# Binding a tyrosine-rich helical surface on a TIGR04076 protein

Aromatic side chains pose a double problem for a binder: their rings offer greasy faces to cover, while their hydroxyls and ring nitrogens need polar partners or water. This site, on a TIGR04076 family protein from Candidatus Thorarchaeota, presented such rings along a helical stretch flanked by loops. All structures and binding outcomes here were computed, not measured.

Target sequence: MKGRVKITVIKTFSPEEVFGHEILRDGKPIQACSYEVGEEFIMDHHLNRPKEFCGQAWHDLYNTLMIYYYGGDYDYPEPGVTYQPCSDGIRPVIFKIEKMRE

Starting minibinder, 87 residues: SALQRLLEAARQVVQSSDADMDKRVQELGNRAEKIMAAEGLSTFNPDDFQMPAVRAALLVETYLQTKDKKMMRKVLQAFIEEQEELQ

In silico complex, binder last:
Amino acid sequence: MKGRVKITVIKTFSPEEVFGHEILRDGKPIQACSYEVGEEFIMDHHLNRPKEFCGQAWHDLYNTLMIYYYGGDYDYPEPGVTYQPCSDGIRPVIFKIEKMRE
Amino acid sequence: SALQRLLEAARQVVQSSDADMDKRVQELGNRAEKIMAAEGLSTFNPDDFQMPAVRAALLVETYLQTKDKKMMRKVLQAFIEEQEELQ
């Protein structure tokens, strides 16, 4: 059984938050990703990447999105809900992934 | 067609016994990899994620990490049904 899946931005981390200091690239501090905490992305039936969604984060989440979309469930930490980070070790983002009731 | 052979491999996983599932999943993965190579697709390129062979390969990777046979049958059956509806 297929269903819609929602992604919610739970938390972003700046490099300063992660390391206790700035990380510079070409003399400029790397900033946290531009997601707004609480921002939601609702997946349609094609599992198309939402506009403005980071390609790397999309790659990181896609297996869970497919599992939920195709009716699977890890049942952890609870039925129909899980949490995953992106793989960016410098400015990570934590996402919530959940099956939508419809 | 390549899609029909992919779906047959997926059906073999769904229909397999628990003892045979790892072998059938490997055969599905091999089929998906062959199609991806022939069509220039990759599980590392998000632009390819809509392609059935790429989705099948990603489901295989999930099974290899979880070894959850019940879930694998459920999600593959839904995948097969979706592809059949699109034809």

The binder met the site with a loop and its third and fourth helices. Each round edited the current lead, the best design up to that point.

## 1. Binder positions 55 and 82

Following p.Arg55Tyr/p.Glu82Met, the complex showed severely impaired predicted binding. Arg55, in helix 3, had hydrogen-bonded to target Tyr62, Tyr70 and the His46 backbone. Glu82, in helix 4, had hydrogen-bonded to target Tyr69 and Tyr70. The variant could not be placed reliably, so neither edit could be singled out.

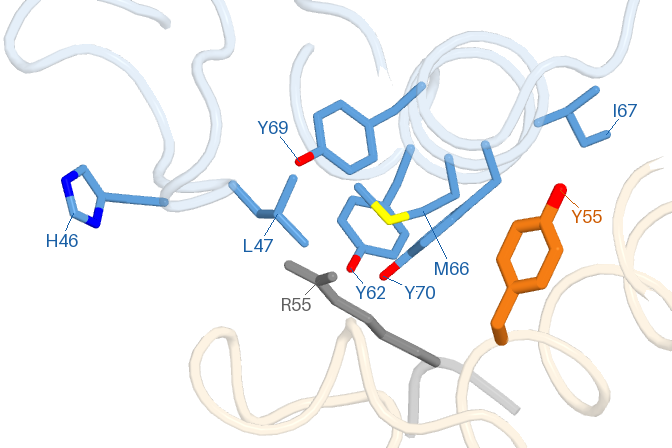
The p.Arg55Tyr edit near target His46, Tyr62 and Tyr70, with the old side chain gray, the new one orange and target residues blue. In every panel, a dashed line is a polar contact in that particular model; the text goes by what most predictions agree on, which may be fewer bonds.

## 2. Binder positions 49 and 50

Benchmarked against the current lead, p.Phe49Trp/p.Gln50Trp ranked lower for predicted binding. In the loop, Trp49 kept target His59 and Tyr62 but lost phenylalanine's contact with Trp58. Trp50 gave up a hydrogen bond to target Asn48 and merely grazed His46. Larger rings apparently fitted this loop less well.

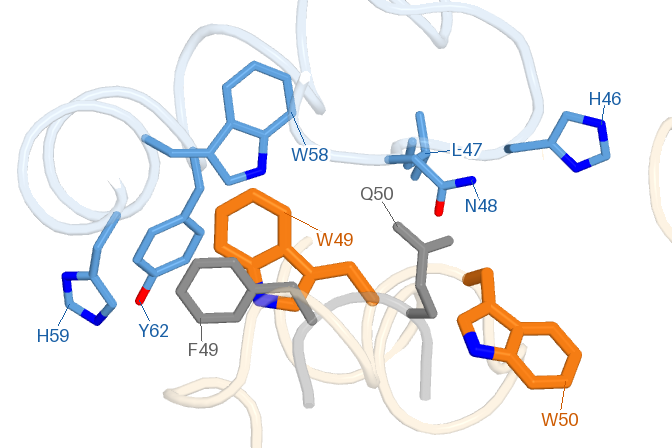
The p.Phe49Trp/p.Gln50Trp edits beside target Asn48, Trp58, His59 and Tyr62.

## 3. Binder positions 58 and 82

The p.Leu58Glu/p.Glu82Leu variant was expected to come out far behind the current lead, and no dependable pose emerged. Leu58, in helix 3, had rested against target Tyr62, Asn63 and Met66. Putting a charge there while removing the carboxylate at 82 plausibly mismatched both patches.

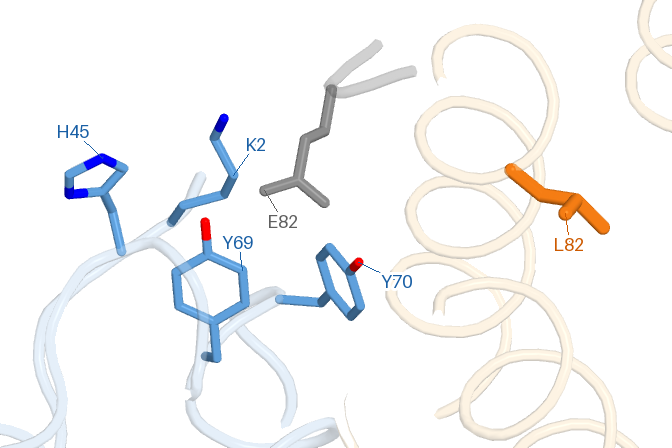
The p.Glu82Leu edit, laid onto the earlier design's pose, near target Lys2, Tyr69 and Tyr70.

## 4. Binder positions 58 and 82

For p.Leu58Asp/p.Glu82Ile, predicted affinity was sharply down, again without a credible complex. Aspartate is costly to bury, isoleucine's side chain cannot hydrogen-bond to the target's tyrosines, and both favor helices less than the residues they replaced. Any of these could have contributed.

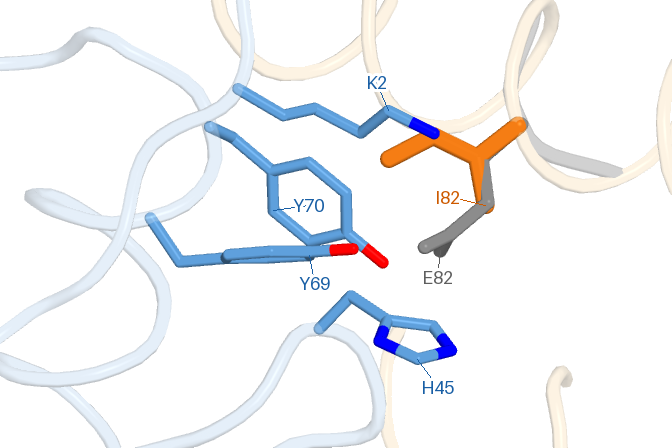
The p.Glu82Ile edit, superposed on the earlier design's pose, with target Lys2, Tyr69 and Tyr70.

## 5. Binder positions 62 and 82

Modelled on the target, p.Thr62Ser/p.Glu82Trp was a probable large impairment. Thr62, in helix 3, had hydrogen-bonded to target Asn63 and touched Ile67. Serine kept the hydroxyl without the methyl, while tryptophan removed the charge at 82. The binding geometry was too uncertain to interpret.

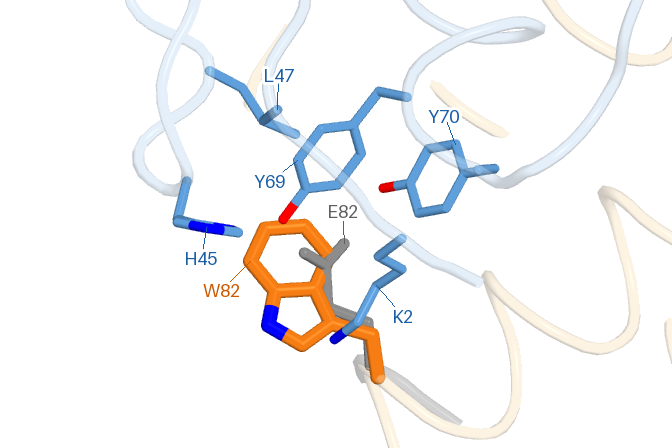
The p.Glu82Trp edit with target Lys2, His45, Tyr69 and Tyr70.

## 6. Binder positions 44 and 85

The p.Phe44Leu/p.Glu85Leu change was about neutral for predicted binding, and the starting design remained the lead. Either residue at loop position 44 only brushed target His59. Leu85, near the end of helix 4, lost a salt bridge to target Lys2, suggesting that this peripheral ion pair contributed little.

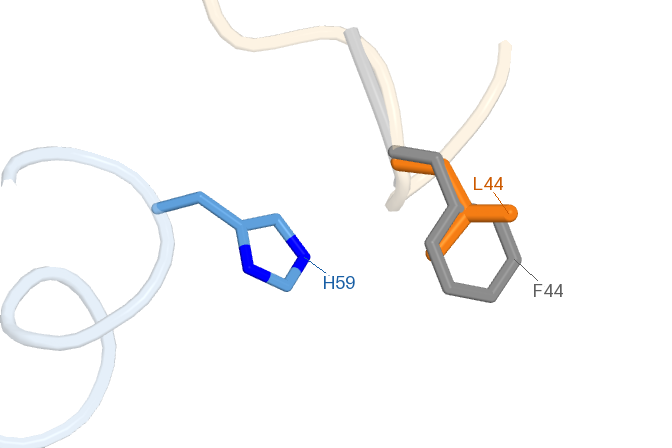
The p.Phe44Leu edit beside target His59.

## 7. Binder positions 44 and 46

Following p.Phe44Asn/p.Pro46Val, the complex showed improved predicted binding, and both edits entered the current lead. Pro46 had sat against target Gly55, whereas Val46 lay against Trp58 and His59. Asn44 still only skimmed His59. A branched hydrocarbon meeting two rings offered the likelier explanation, although valine was not tested alone.

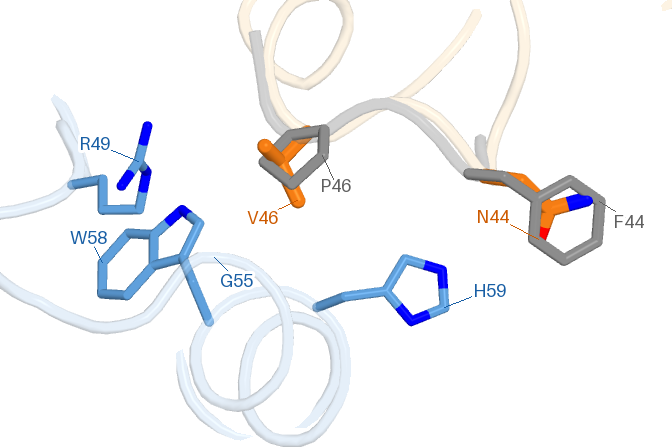
The p.Phe44Asn/p.Pro46Val edits near target Gly55, Trp58 and His59.

## 8. Binder positions 75 and 82

Compared with the current lead, p.Val75Ile/p.Glu82Asp ranked lower for predicted binding. In helix 4, Val75 had bridged target Ile67 and Tyr70, but Ile75 met only Tyr70. Asp82 kept glutamate's salt bridge to target Lys2 and hydrogen bond to Tyr70, yet lost Tyr69. Reach may therefore have mattered alongside charge.

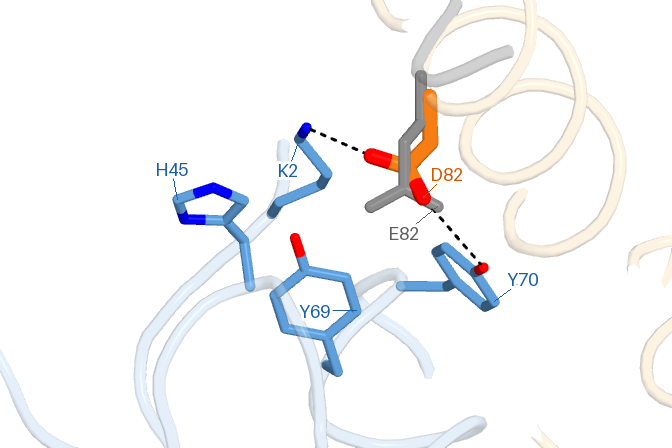
The p.Glu82Asp edit with target Lys2, Tyr69 and Tyr70.

## 9. Binder positions 58 and 62

The model put p.Leu58Arg/p.Thr62Arg behind the current lead. Arg58 hydrogen-bonded to target Asn63 and the His59 backbone but abandoned Met66. Arg62 exchanged a hydrogen bond to target Asn63 for one to Tyr74. Binder Thr43 and Gln50 also lost bonds, to target His59 and Leu47 respectively. The new polar contacts apparently did not repay these losses.

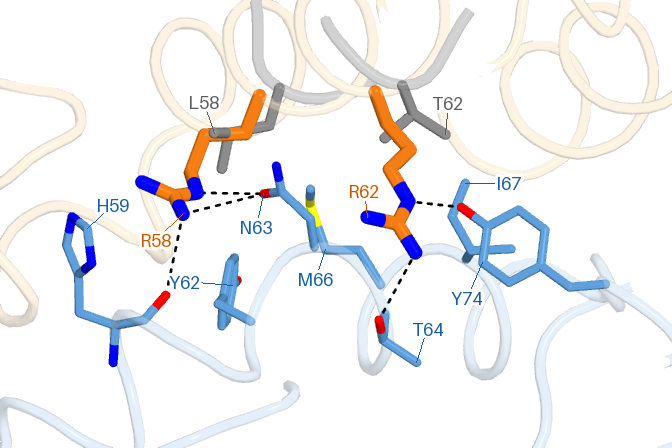
The p.Leu58Arg/p.Thr62Arg edits among target His59, Asn63, Met66 and Tyr74.

## 10. Binder positions 24 and 44

With p.Arg24Tyr/p.Asn44Gly, predicted affinity was essentially flat, and the lead was unchanged. Position 24, in helix 2, had no lasting target contact before or after. Gly44 stayed at the fringe of target His59, as asparagine had, suggesting that this position needed no particular side chain.

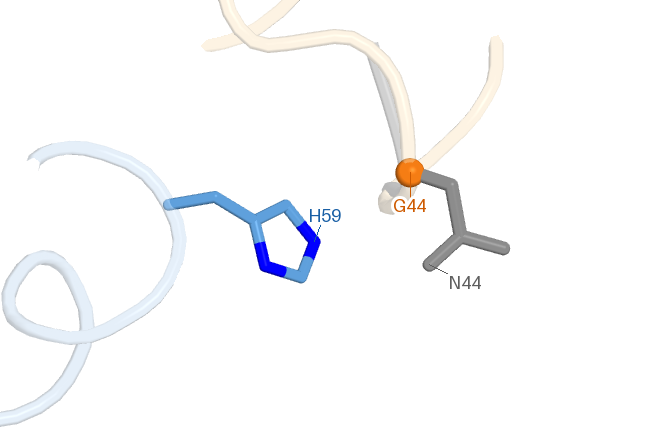
The p.Asn44Gly edit next to target His59.

## 11. Binder positions 61 and 82

On the modelled target, p.Glu61Trp/p.Glu82Val was a probable major impairment, with no trustworthy pose. Glu61, in helix 3, had scarcely reached target Asn63. Losing Glu82's bonds to target Lys2, Tyr69 and Tyr70 was the more obvious suspect, though the added tryptophan could also have interfered.

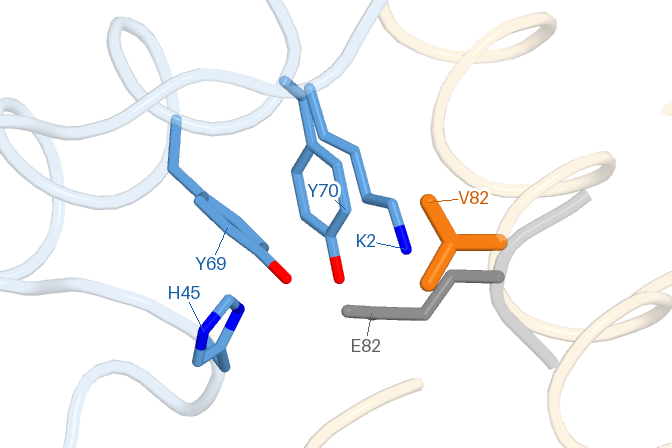
The p.Glu82Val edit, overlaid on the earlier design's pose, near target Lys2, Tyr69 and Tyr70.

## 12. Binder positions 71 and 78

The p.Met71His/p.Ala78Met change greatly hurt predicted binding. In helix 4, Met71 had lain against target Gly72 and Tyr74. His71 kept Gly72 and left Tyr74, gaining Ile67 and a hydrogen bond to the Asp73 backbone. Met78 extended alanine's contact with target Tyr70 to Met1 and Lys2. These contacts did not explain so large a drop.

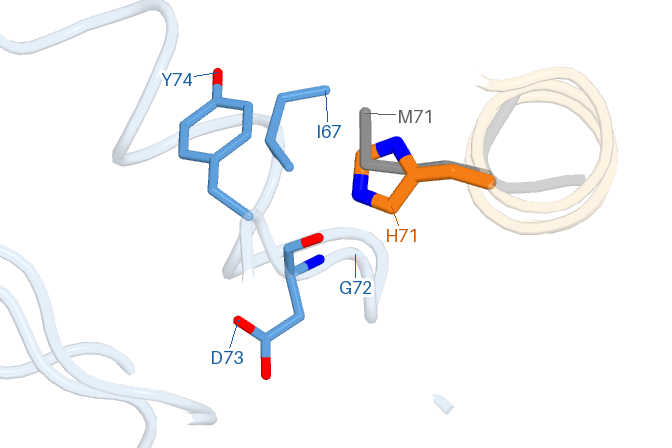
The p.Met71His edit beside target Ile67, Gly72, Asp73 and Tyr74.

## 13. Binder positions 58 and 71

Following p.Leu58His/p.Met71Phe, predicted binding was heavily impaired. His58 retained target Tyr62 and Met66 but lost Asn63, while Phe71 added Ile67 to methionine's partners. Binder Thr43 lost its bond to target His59, and binder Arg55 left Met66. Rigid rings may have seated the helices less well than aliphatic chains had.

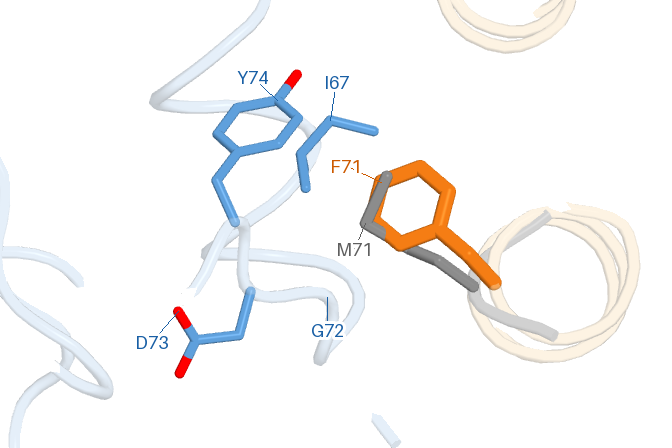
The p.Met71Phe edit with target Ile67, Gly72 and Tyr74.

## 14. Binder positions 75 and 82

Benchmarked against the current lead, p.Val75Ile/p.Glu82Lys ranked lower in predicted affinity. Ile75 again lost target Ile67. Lys82 exchanged all of glutamate's partners for a hydrogen bond to the target His45 backbone, and binder Glu85 lost its salt bridge. Repulsion from target Lys2 was plausible, but the isoleucine shared with round 8 could have contributed to both declines.

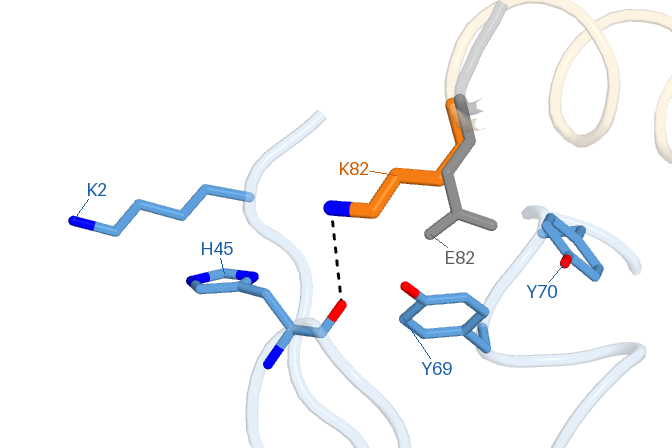
The p.Glu82Lys edit near target Lys2, His45, Tyr69 and Tyr70.

## 15. Binder positions 51 and 55

The p.Met51Asn/p.Arg55Thr variant was predicted to come out ahead, and it became the current lead. Loop position 51 held no persistent target contact in either form. Thr55 simply nestled against target Tyr70, giving up arginine's hydrogen bonds and its contact with Met66. Binder Thr43 and Phe49 also lost backbone hydrogen bonds.

The contacts alone did not explain the gain. Arginine's bonds may have poorly repaid the cost of dehydrating and immobilizing it, or Asn51 may have suited the loop better than an exposed methionine.

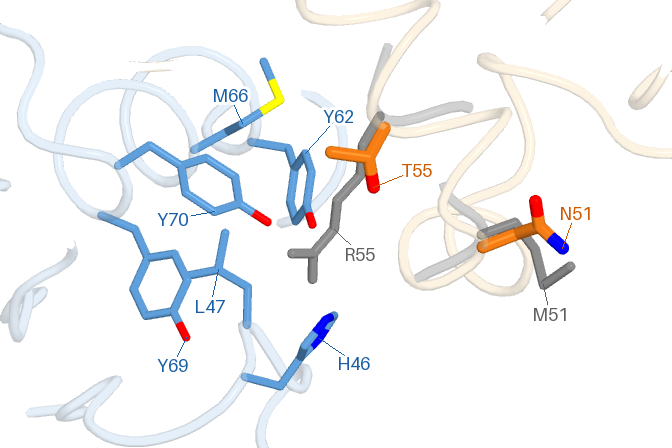
The p.Met51Asn/p.Arg55Thr edits, with target His46, Tyr62, Met66 and Tyr70.

## 16. Binder positions 44 and 82

For p.Asn44Tyr/p.Glu82Trp, predicted affinity was down. Tyr44 remained marginal to target His59. Trp82 leaned on target Lys2, His45 and Tyr70 but formed neither the salt bridge nor the tyrosine hydrogen bonds. Given the earlier tolerance at 44, the missing carboxylate was the likelier cause.

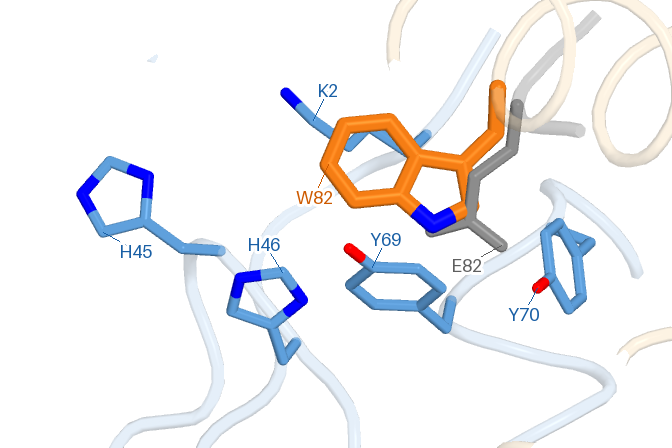
The p.Glu82Trp edit among target Lys2, His45, Tyr69 and Tyr70.

## 17. Binder positions 81 and 86

In the model, p.Glu81Asp/p.Leu86Phe was a probable wash and was not carried forward. Asp81 lost a faint contact with target Met1, while Phe86, like leucine, hardly reached target His46. Both helix 4 positions seemed too peripheral to matter much.

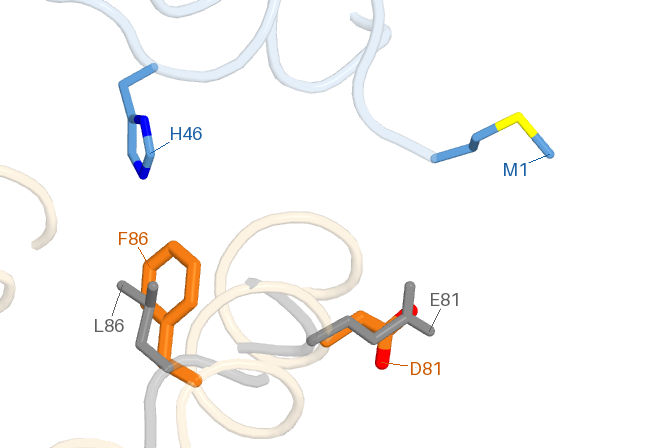
The p.Glu81Asp/p.Leu86Phe edits near target Met1 and His46.

## 18. Binder positions 58 and 82

The p.Leu58Met/p.Glu82Val change hurt predicted binding. Met58 preserved leucine's contacts with target Tyr62 and Met66, but Val82 kept only nonpolar contact with Tyr70. Binder Gln50 and Ala78 also lost their holds on target Leu47 and Met1, respectively. The pattern again pointed toward Glu82, without isolating it.

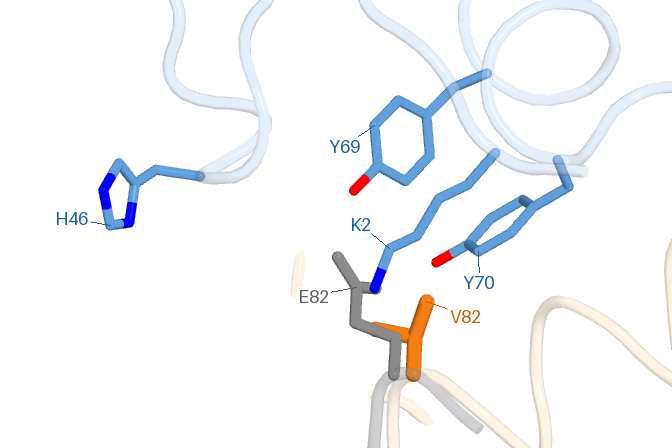
The p.Glu82Val edit beside target Lys2, Tyr69 and Tyr70.

## 19. Binder positions 58 and 75

Following p.Leu58Ile/p.Val75Ser, the complex showed much weaker predicted binding. Ile58 still met target Tyr62 and Met66, whereas Ser75 only grazed Ile67, Tyr70 and Gly72. Binder Asn44 gained a hydrogen bond to target His59, but Gln50 lost its bond to Leu47. Small, polar serine probably left valine's hydrophobic niche underfilled, though isoleucine's branching may also have strained helix 3.

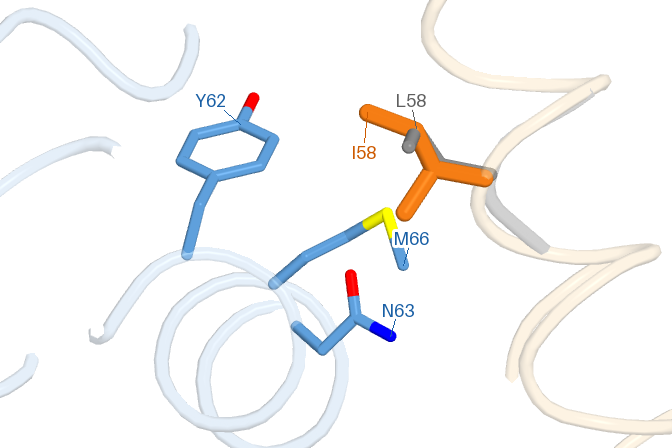
The p.Leu58Ile edit near target Tyr62, Asn63 and Met66.

## What the predictions favored

The best design came from round 15 and carried p.Phe44Asn/p.Pro46Val/p.Met51Asn/p.Arg55Thr. It ranked far above the start for predicted binding, with a confidently modelled interface.

Final sequence: SALQRLLEAARQVVQSSDADMDKRVQELGNRAEKIMAAEGLSTNNVDDFQNPAVTAALLVETYLQTKDKKMMRKVLQAFIEEQEELQ

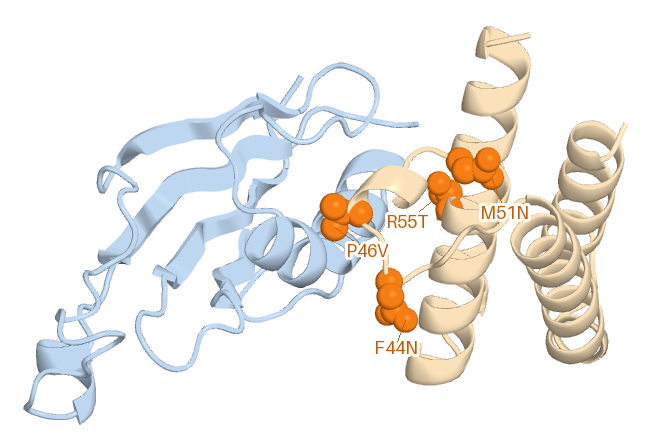
The whole final complex, with the target pale blue, the binder pale orange and side chains differing from the start as orange spheres.

Because edits came in pairs, preferences at single positions remained inferences. In the binder's loop, the predictions favored Val46 and Phe49 against target Trp58 and His59, with Gln50 hydrogen-bonding to Leu47 and Asn48. In helix 3, they favored compact Thr55 on target Tyr70, Leu58 over Tyr62 and Met66, and Thr62 bonded to Asn63.

In helix 4, they favored flexible Met71 against target Gly72 and Tyr74, with Val75 spanning Ile67 and Tyr70. Ala78 and Phe79 completed the cover on that tyrosine. Glu82 supplied a carboxylate long enough to engage target Lys2, Tyr69 and Tyr70 together, and every variant replacing it ranked lower.

Binder positions 24, 44, 81, 85 and 86 appeared tolerant. The predictions argued against charge at 58, rings at 71, tryptophans at 49 and 50, serine or isoleucine at 75, and trading Glu82's polar network for hydrophobic bulk.